The target is a viral glutaredoxin domain-containing protein.

Target sequence: MEHYTIYGKEACPFCDNSEAILSQRGKDFTYNQLDTHYTREEFFDFFSSKFDVVPRTFPQIILTTDIGDTYLGGFTELREHLNK

Starting minibinder sequence: SLKNLSKGERKALAKILRKRYYEKRRKKYDKAIKEDPDNAERYRAGFAMFMELFAENPDFVLTIKF

A model of the two together, with the target as the first chain:
Amino acid sequence: MEHYTIYGKEACPFCDNSEAILSQRGKDFTYNQLDTHYTREEFFDFFSSKFDVVPRTFPQIILTTDIGDTYLGGFTELREHLNK
Amino acid sequence: SLKNLSKGERKALAKILRKRYYEKRRKKYDKAIKEDPDNAERYRAGFAMFMELFAENPDFVLTIKF
Repeated sequence: MEHYTIYGKEACPFCDNSEAILSQRGKDFTYNQLDTHYTREEFFDFFSSKFDVVPRTFPQIILTTDIGDTYLGGFTELREHLNK
Repeated sequence: SLKNLSKGERKALAKILRKRYYEKRRKKYDKAIKEDPDNAERYRAGFAMFMELFAENPDFVLTIKF
């Protein structure tokens, strides 16, 4: 099982590019939008508690497999991961 | 339906959809730059990356939902 979750916001070109590259590579993904699916407070609490990271930029991307959740980072890290 | 299209018809459709998607994204970021000029370079960099993604796989537009 391989599923990507994008945490993004409005007017975010690299959020849009993250959706595009995942679609291009035929990957399953969910797009969660700030102030629609989660709040800024939930965003900080989730990433800090689960991954021990402070999310300072958008997007933030999680890979879920049968082994569990992996924090990938933003668009650049996603593209590097997909290009391996 | 994409299944009922010939190879040539799918190629022609992809070209049309690439133009429409390009124009949609260009309009979106032109508006964003107008409304938020301090971040113009971020919007331009994002659009340049979008164009690079098209160059890598020109037919991916057939899999994107508008």

All structures and all shifts in binding described here come from computation, not measurement.

Does changing the binder's Met49 to Phe and Leu53 to Phe make it bind more tightly or more loosely than the starting design? More tightly, by prediction, so this becomes the incumbent, the design that later changes build on. Both positions lie on the binder's second helix. Phe49 keeps methionine's contacts with target Asn17, Phe75 and Arg79 and trades Phe14 for Ile21, while Phe53 moves off target Asn17 to cover Ala20, Ile21 and Gln24. Two rings around hydrophobic Ile21 may outweigh the lost salt bridges from binder Glu52 and Glu56 to target Arg79.

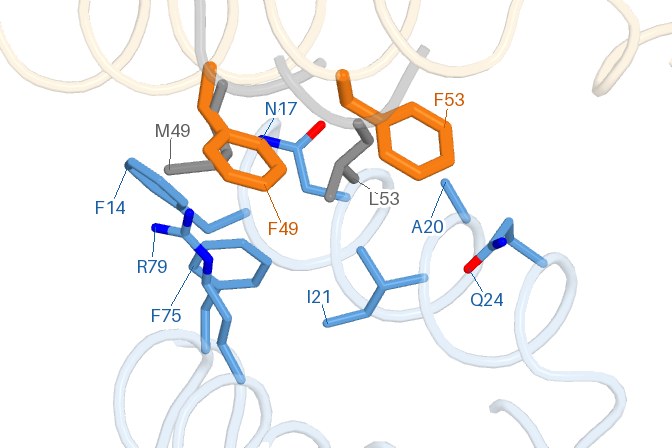
Met49 to Phe and Leu53 to Phe, with old side chains gray, new ones orange and target residues, including Ile21 and Phe75, blue. The close-ups each come from a single predicted structure, whose polar contacts are dashed; the text goes by what most predictions agree on, which may be fewer bonds.

Do Lys28 to Ala, Arg42 to Ser, Phe49 to Val and Phe60 to Tyr weaken or strengthen the binder's grip? They greatly weaken the predicted grip, and the incumbent stays. Binder Lys28 loses its salt bridge to target Asp16, Arg42 its hydrogen bond to the target's Phe58 backbone, and position 49 leaves its patch as the binder shifts. Shortening three interface side chains probably removes too much support.

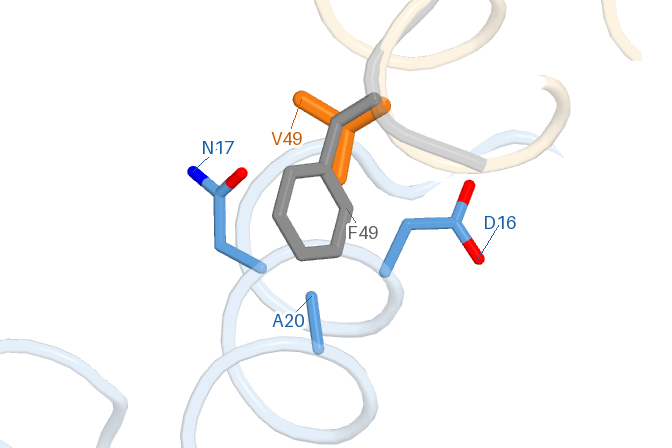
Phe49 to Val near target Asp16, Asn17 and Ala20, with the old binder laid onto the new pose.

Do Arg25 to Lys and Phe49 to Val make the binder stick better? No, predicted binding worsens, and neither is kept. On the first helix, Lys25 forms a salt bridge with target Asp16 but lacks arginine's hydrogen bond to Asn17, and binder Lys28 loses its own bridge. The smaller Val49 meets target Phe14 but no longer reaches Ile21 or Arg79. Either change could be responsible.

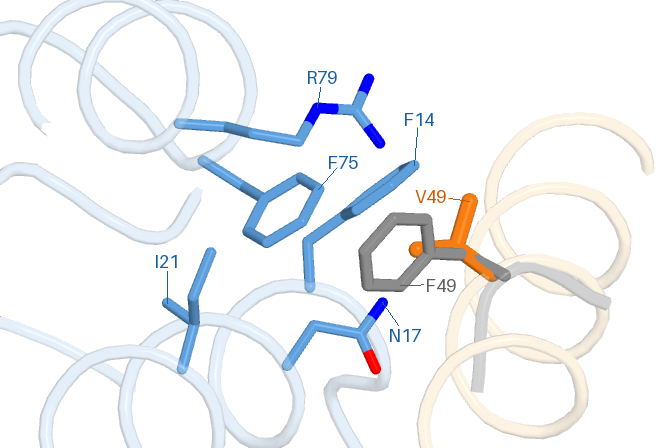
Phe49 to Val beside target Phe14, Ile21, Phe75 and Arg79.

Is a binder with Arg42 to Leu and Phe49 to Leu worse than the incumbent? Yes, it is predicted to be far worse and is dropped. Arg42 had touched target Phe14 and Phe58, and Phe49 the patch around target Ile21. Leucine offers neither a hydrogen-bonding side chain nor a ring, which may matter, but the variant cannot be placed reliably enough to tell.

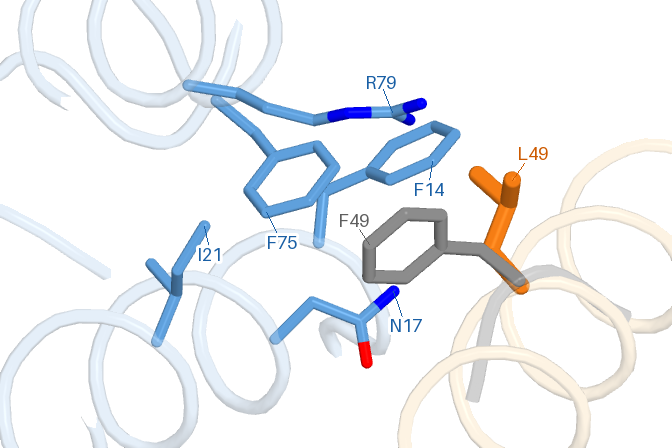
Phe49 to Leu, with target Asn17, Ile21 and Phe75.

With Arg42 to Tyr, Tyr43 to Arg and Phe50 to Leu, does the binder hold more tightly or more loosely? Much more loosely in the model, so the incumbent stands. Tyr43 had rested on target Pro13, a favorable pairing of aromatic ring and proline, while Phe50 only grazed target Asn17. No dependable complex emerges, and the blame cannot be divided among these second-helix changes.

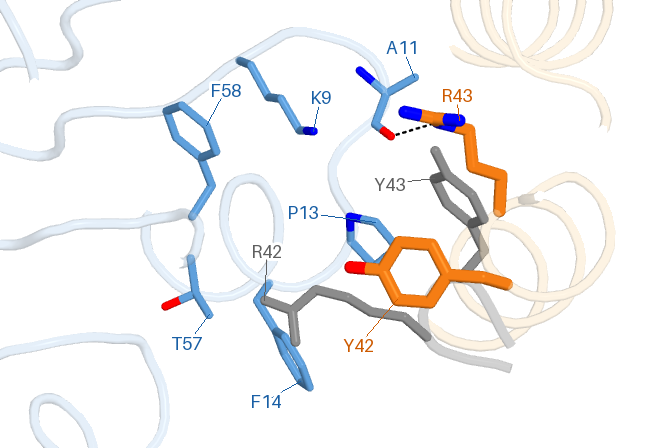
Tyr43 to Arg and Arg42 to Tyr, with target Pro13, Phe14 and Phe58.

Do Asn39 to Gln, Arg42 to Tyr and Phe54 to Leu weaken or strengthen the binder's hold? They greatly strengthen the predicted hold, and all three enter the incumbent. Tyr42 preserves arginine's contact with target Phe14 and its hydrogen bond to the Phe58 backbone, and adds packing against Pro13. Binder Phe60 also reaches target Ser23. Positions 39 and 54 make no lasting contact, so the new ring is the likeliest cause, though it is not tested alone and did not rescue the previous step.

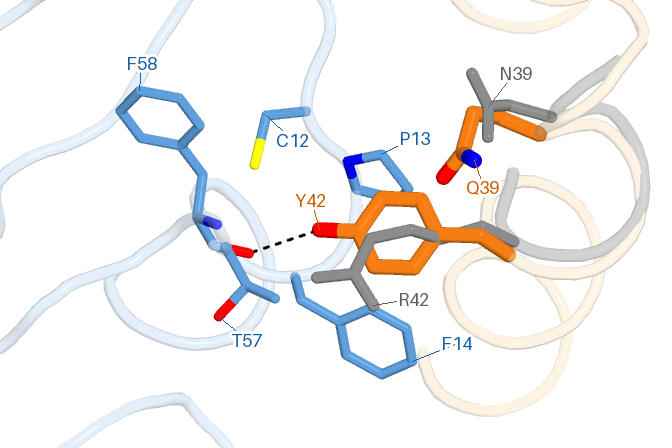
Arg42 to Tyr and Asn39 to Gln, with target Pro13, Phe14 and Phe58.

Does the binder stick better with Arg25 to Lys, Ala45 to Ile, Phe49 to Val and Phe60 to Tyr? No, computed binding is far worse, and the set is discarded. Lys25 again misses target Asn17, Val49 loses nearly all contact, Ile45 only brushes target Phe14, and Tyr60 lets go of target Gln24. New polar contacts with target Glu10 and Asp16 apparently cannot replace the lost packing.

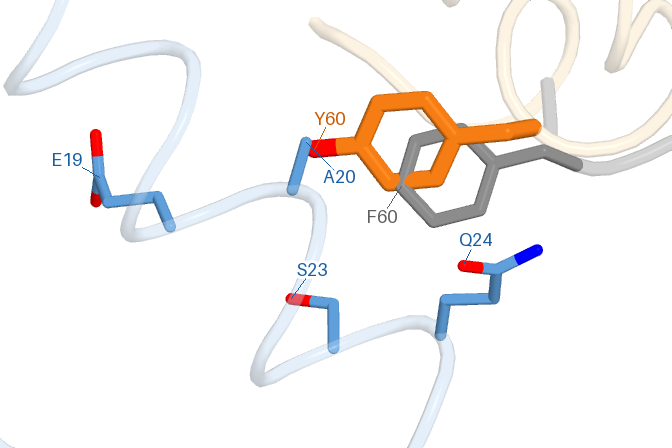
Phe60 to Tyr near target Ala20, Ser23 and Gln24.

Is the binder worse with Arg25 to Asn, Tyr42 to Leu and Tyr43 to Phe? Yes, far worse by prediction, so nothing carries forward. There is no trustworthy placement to inspect. Asparagine is probably too short to copy arginine's bonds to target Asp16 and Asn17, and leucine removes a ring from target Pro13 and Phe14.

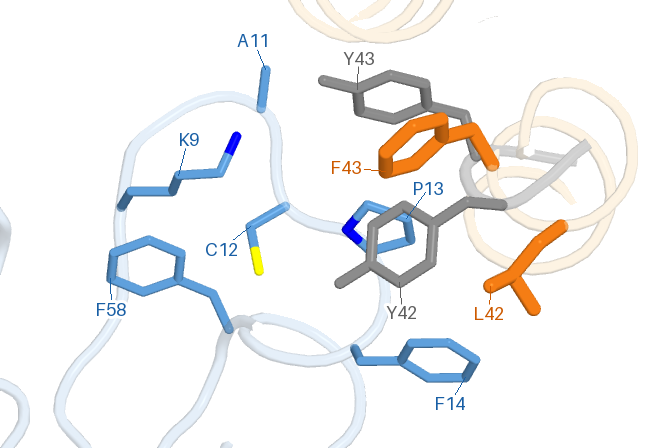
Tyr42 to Leu and Tyr43 to Phe, with target Pro13 and Phe14.

Do Glu9 to Gln and Tyr21 to Leu make the binder hold more tightly or more loosely? Neither: it is expected to bind about as well, and the incumbent is retained. These first-helix positions have no steady partner on the target before or after, which fits their tolerance.

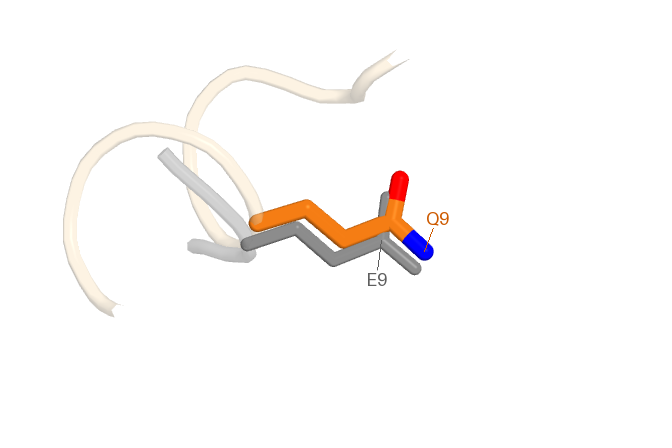
Glu9 to Gln, with no target residue near enough to draw.

Is the binder's grip weakened or strengthened by Tyr29 to Asn and Ala45 to Pro? The modelled grip is much weakened, and both are rejected. Tyr29 had lain against target Pro13 and hydrogen-bonded to Asp16, while Ala45 touched target Phe14. The variant finds no convincing position, plausibly because asparagine lacks tyrosine's reach or because proline disrupts the second helix.

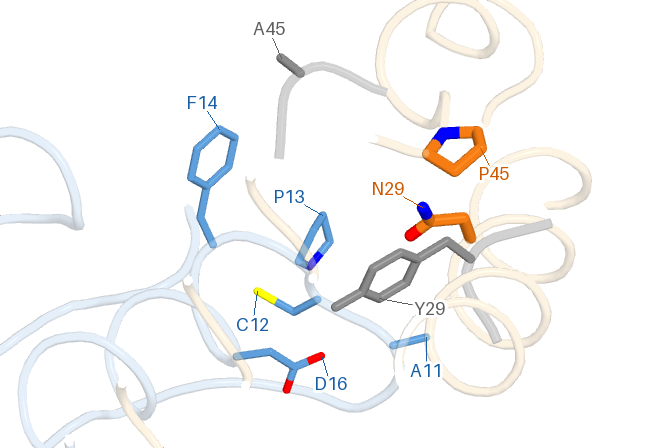
Tyr29 to Asn and Ala45 to Pro, laid onto the earlier pose beside target Pro13, Phe14 and Asp16.

Do Ile16 to Glu, Tyr22 to Leu, Asp30 to Asn and Lys65 to Ser help the binder stick? Yes, predicted binding improves, and this step supplies the new incumbent. None of the four positions steadily touches the target in either design, so the contacts do not explain the gain.

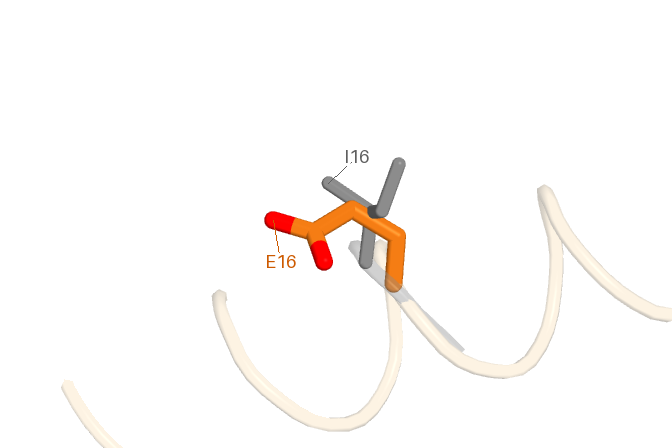
Ile16 to Glu, with no target residue close enough to show.

Do Tyr29 to Asn, Phe49 to Val and Phe53 to Gln leave the binder worse than the incumbent? Yes, far worse in the prediction, and they are set aside. Asn29 scarcely reaches target Pro13 and loses the bond to Asp16. Val49 and Gln53 both touch target Phe75 but abandon Ile21. Removing three aromatic rings likely leaves too little surface buried.

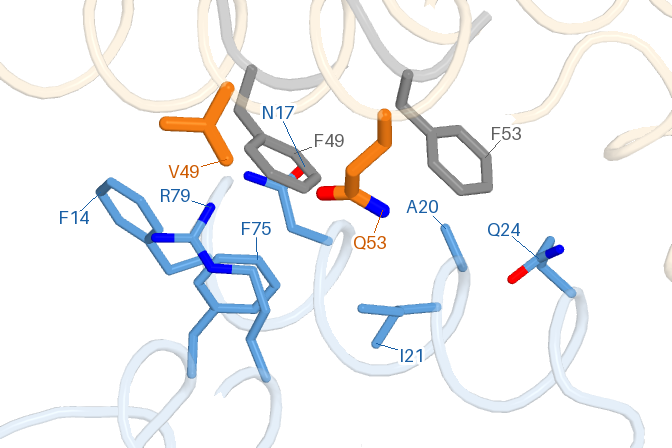
Phe49 to Val and Phe53 to Gln around target Ile21 and Phe75.

Does the binder attach more tightly or more loosely with Ala45 to Val, Phe49 to Asn, Phe53 to Ile and Phe60 to Asp? Far more loosely, as computed, leaving the incumbent in place. The binder shifts, with Val45 on target Phe14, Asn49 bonding to target Asn17 and Ile53 still on target Ile21. On the third helix, however, Asp60 gives up target Ala20, Ser23 and Gln24. Small polar groups seem poor substitutes for the rings at 49 and 60.

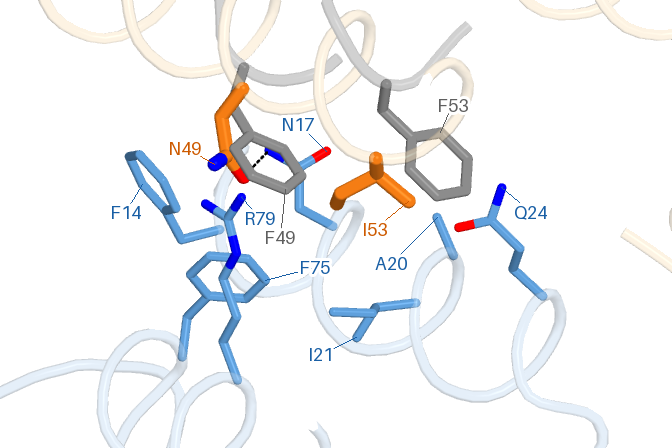
Phe53 to Ile and Phe49 to Asn near target Asn17, Ile21 and Phe75.

Do Arg25 to Gln, Tyr42 to Lys and Tyr43 to Met weaken or strengthen the binder's grip? They sharply weaken it in the model and are not adopted. The new contacts are uncertain, but the step removes both rings from target Pro13 and the arginine serving target Asp16 and Asn17, and either loss could be costly.

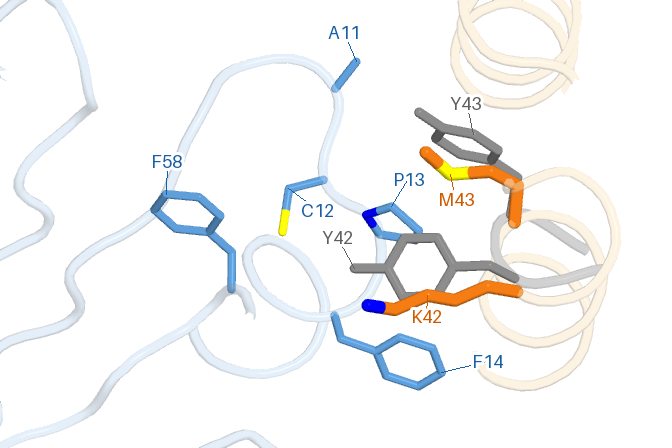
Tyr42 to Lys and Tyr43 to Met, laid onto the earlier pose by target Pro13 and Phe14.

Would Ala32 to Leu and Phe50 to Met make the binder stick better? No, predicted binding falls steeply, and the incumbent remains. Leu32 loses alanine's faint touch on target Ala11, while Met50 skims target Asn17 and Ala20 as phenylalanine did. Yet the binder moves, breaking Arg25's hydrogen bonds to target Asp16 and Asn17 and lifting Tyr29 off target Pro13. One or both positions may help align those neighbors.

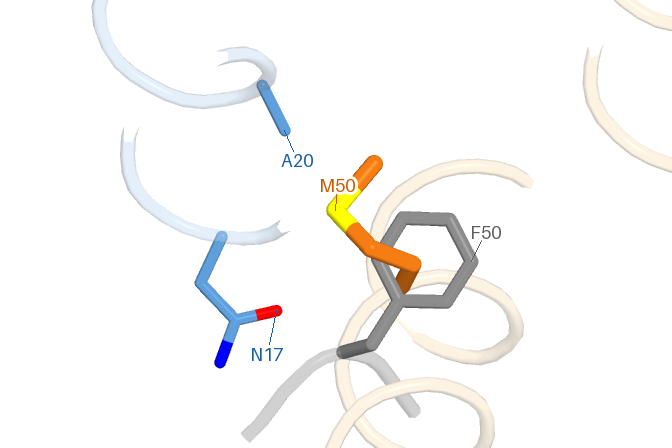
Phe50 to Met beside target Asn17 and Ala20.

Is a binder carrying Arg25 to Ile, Tyr42 to Phe, Tyr43 to Trp and Phe53 to Met worse than the incumbent? Yes, it is expected to bind far worse and is passed over. No reliable arrangement is found, even though 42 and 43 stay aromatic. Isoleucine cannot make arginine's hydrogen bonds to target Asp16 and Asn17, a plausible cause that this step does not isolate.

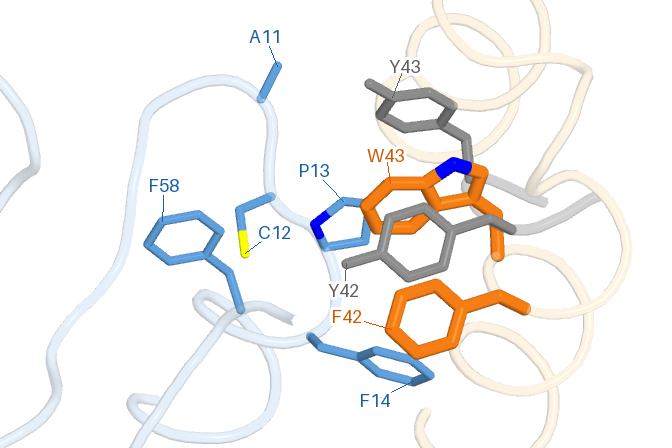
Tyr42 to Phe and Tyr43 to Trp, with target Pro13, Phe14 and Phe58.

With Arg25 to Leu, Ala32 to Asn, Phe53 to His and Phe60 to Trp, does the binder hold more tightly or more loosely? Much more loosely, by prediction, so none is kept. Leu25 loses target Asp16 and Asn17, the more polar His53 loses target Ile21, and Asn32 remains marginal. Trp60 adds a hydrogen bond to target Ser23, apparently too little to compensate.

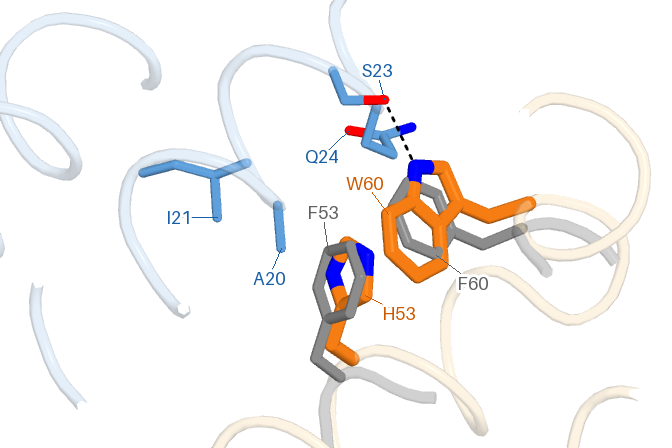
Phe60 to Trp and Phe53 to His near target Ala20, Ile21, Ser23 and Gln24.

The best design overall, predicted to bind far better than the start, carries Glu16, Leu22, Asn30, Gln39, Tyr42, Phe49, Phe53, Leu54 and Ser65 as its changes.

Its sequence: SLKNLSKGERKALAKELRKRYLEKRRKKYNKAIKEDPDQAEYYRAGFAFFMEFLAENPDFVLTISF

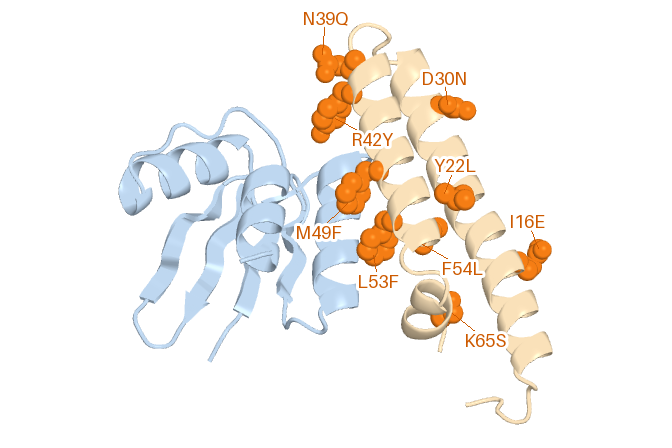
The final complex, target pale blue and binder pale orange, with side chains that differ from the start as orange spheres.

The predictions favor a binder that surrounds a polar center with aromatic rings. At that center, binder Arg25 hydrogen-bonds to target Asp16 and Asn17, supported by the binder's positively charged Lys28, Tyr29 and Gly46 backbone. Binder tyrosines 29, 42 and 43 gather around target Pro13, binder Phe49 and Phe53 cover the patch around target Ile21, and binder Asn57 and Phe60 extend the interface to target Gln24.

They disfavor replacing Arg25, exchanging the interface rings for smaller or polar groups, putting proline in the second helix, and assuming that lightly touching positions such as binder 32 and 50 are free to vary. Extra salt bridges or hydrogen bonds do not appear to repay lost packing. Since every step combines changes, these preferences are firmer for groups of residues than for any one alone.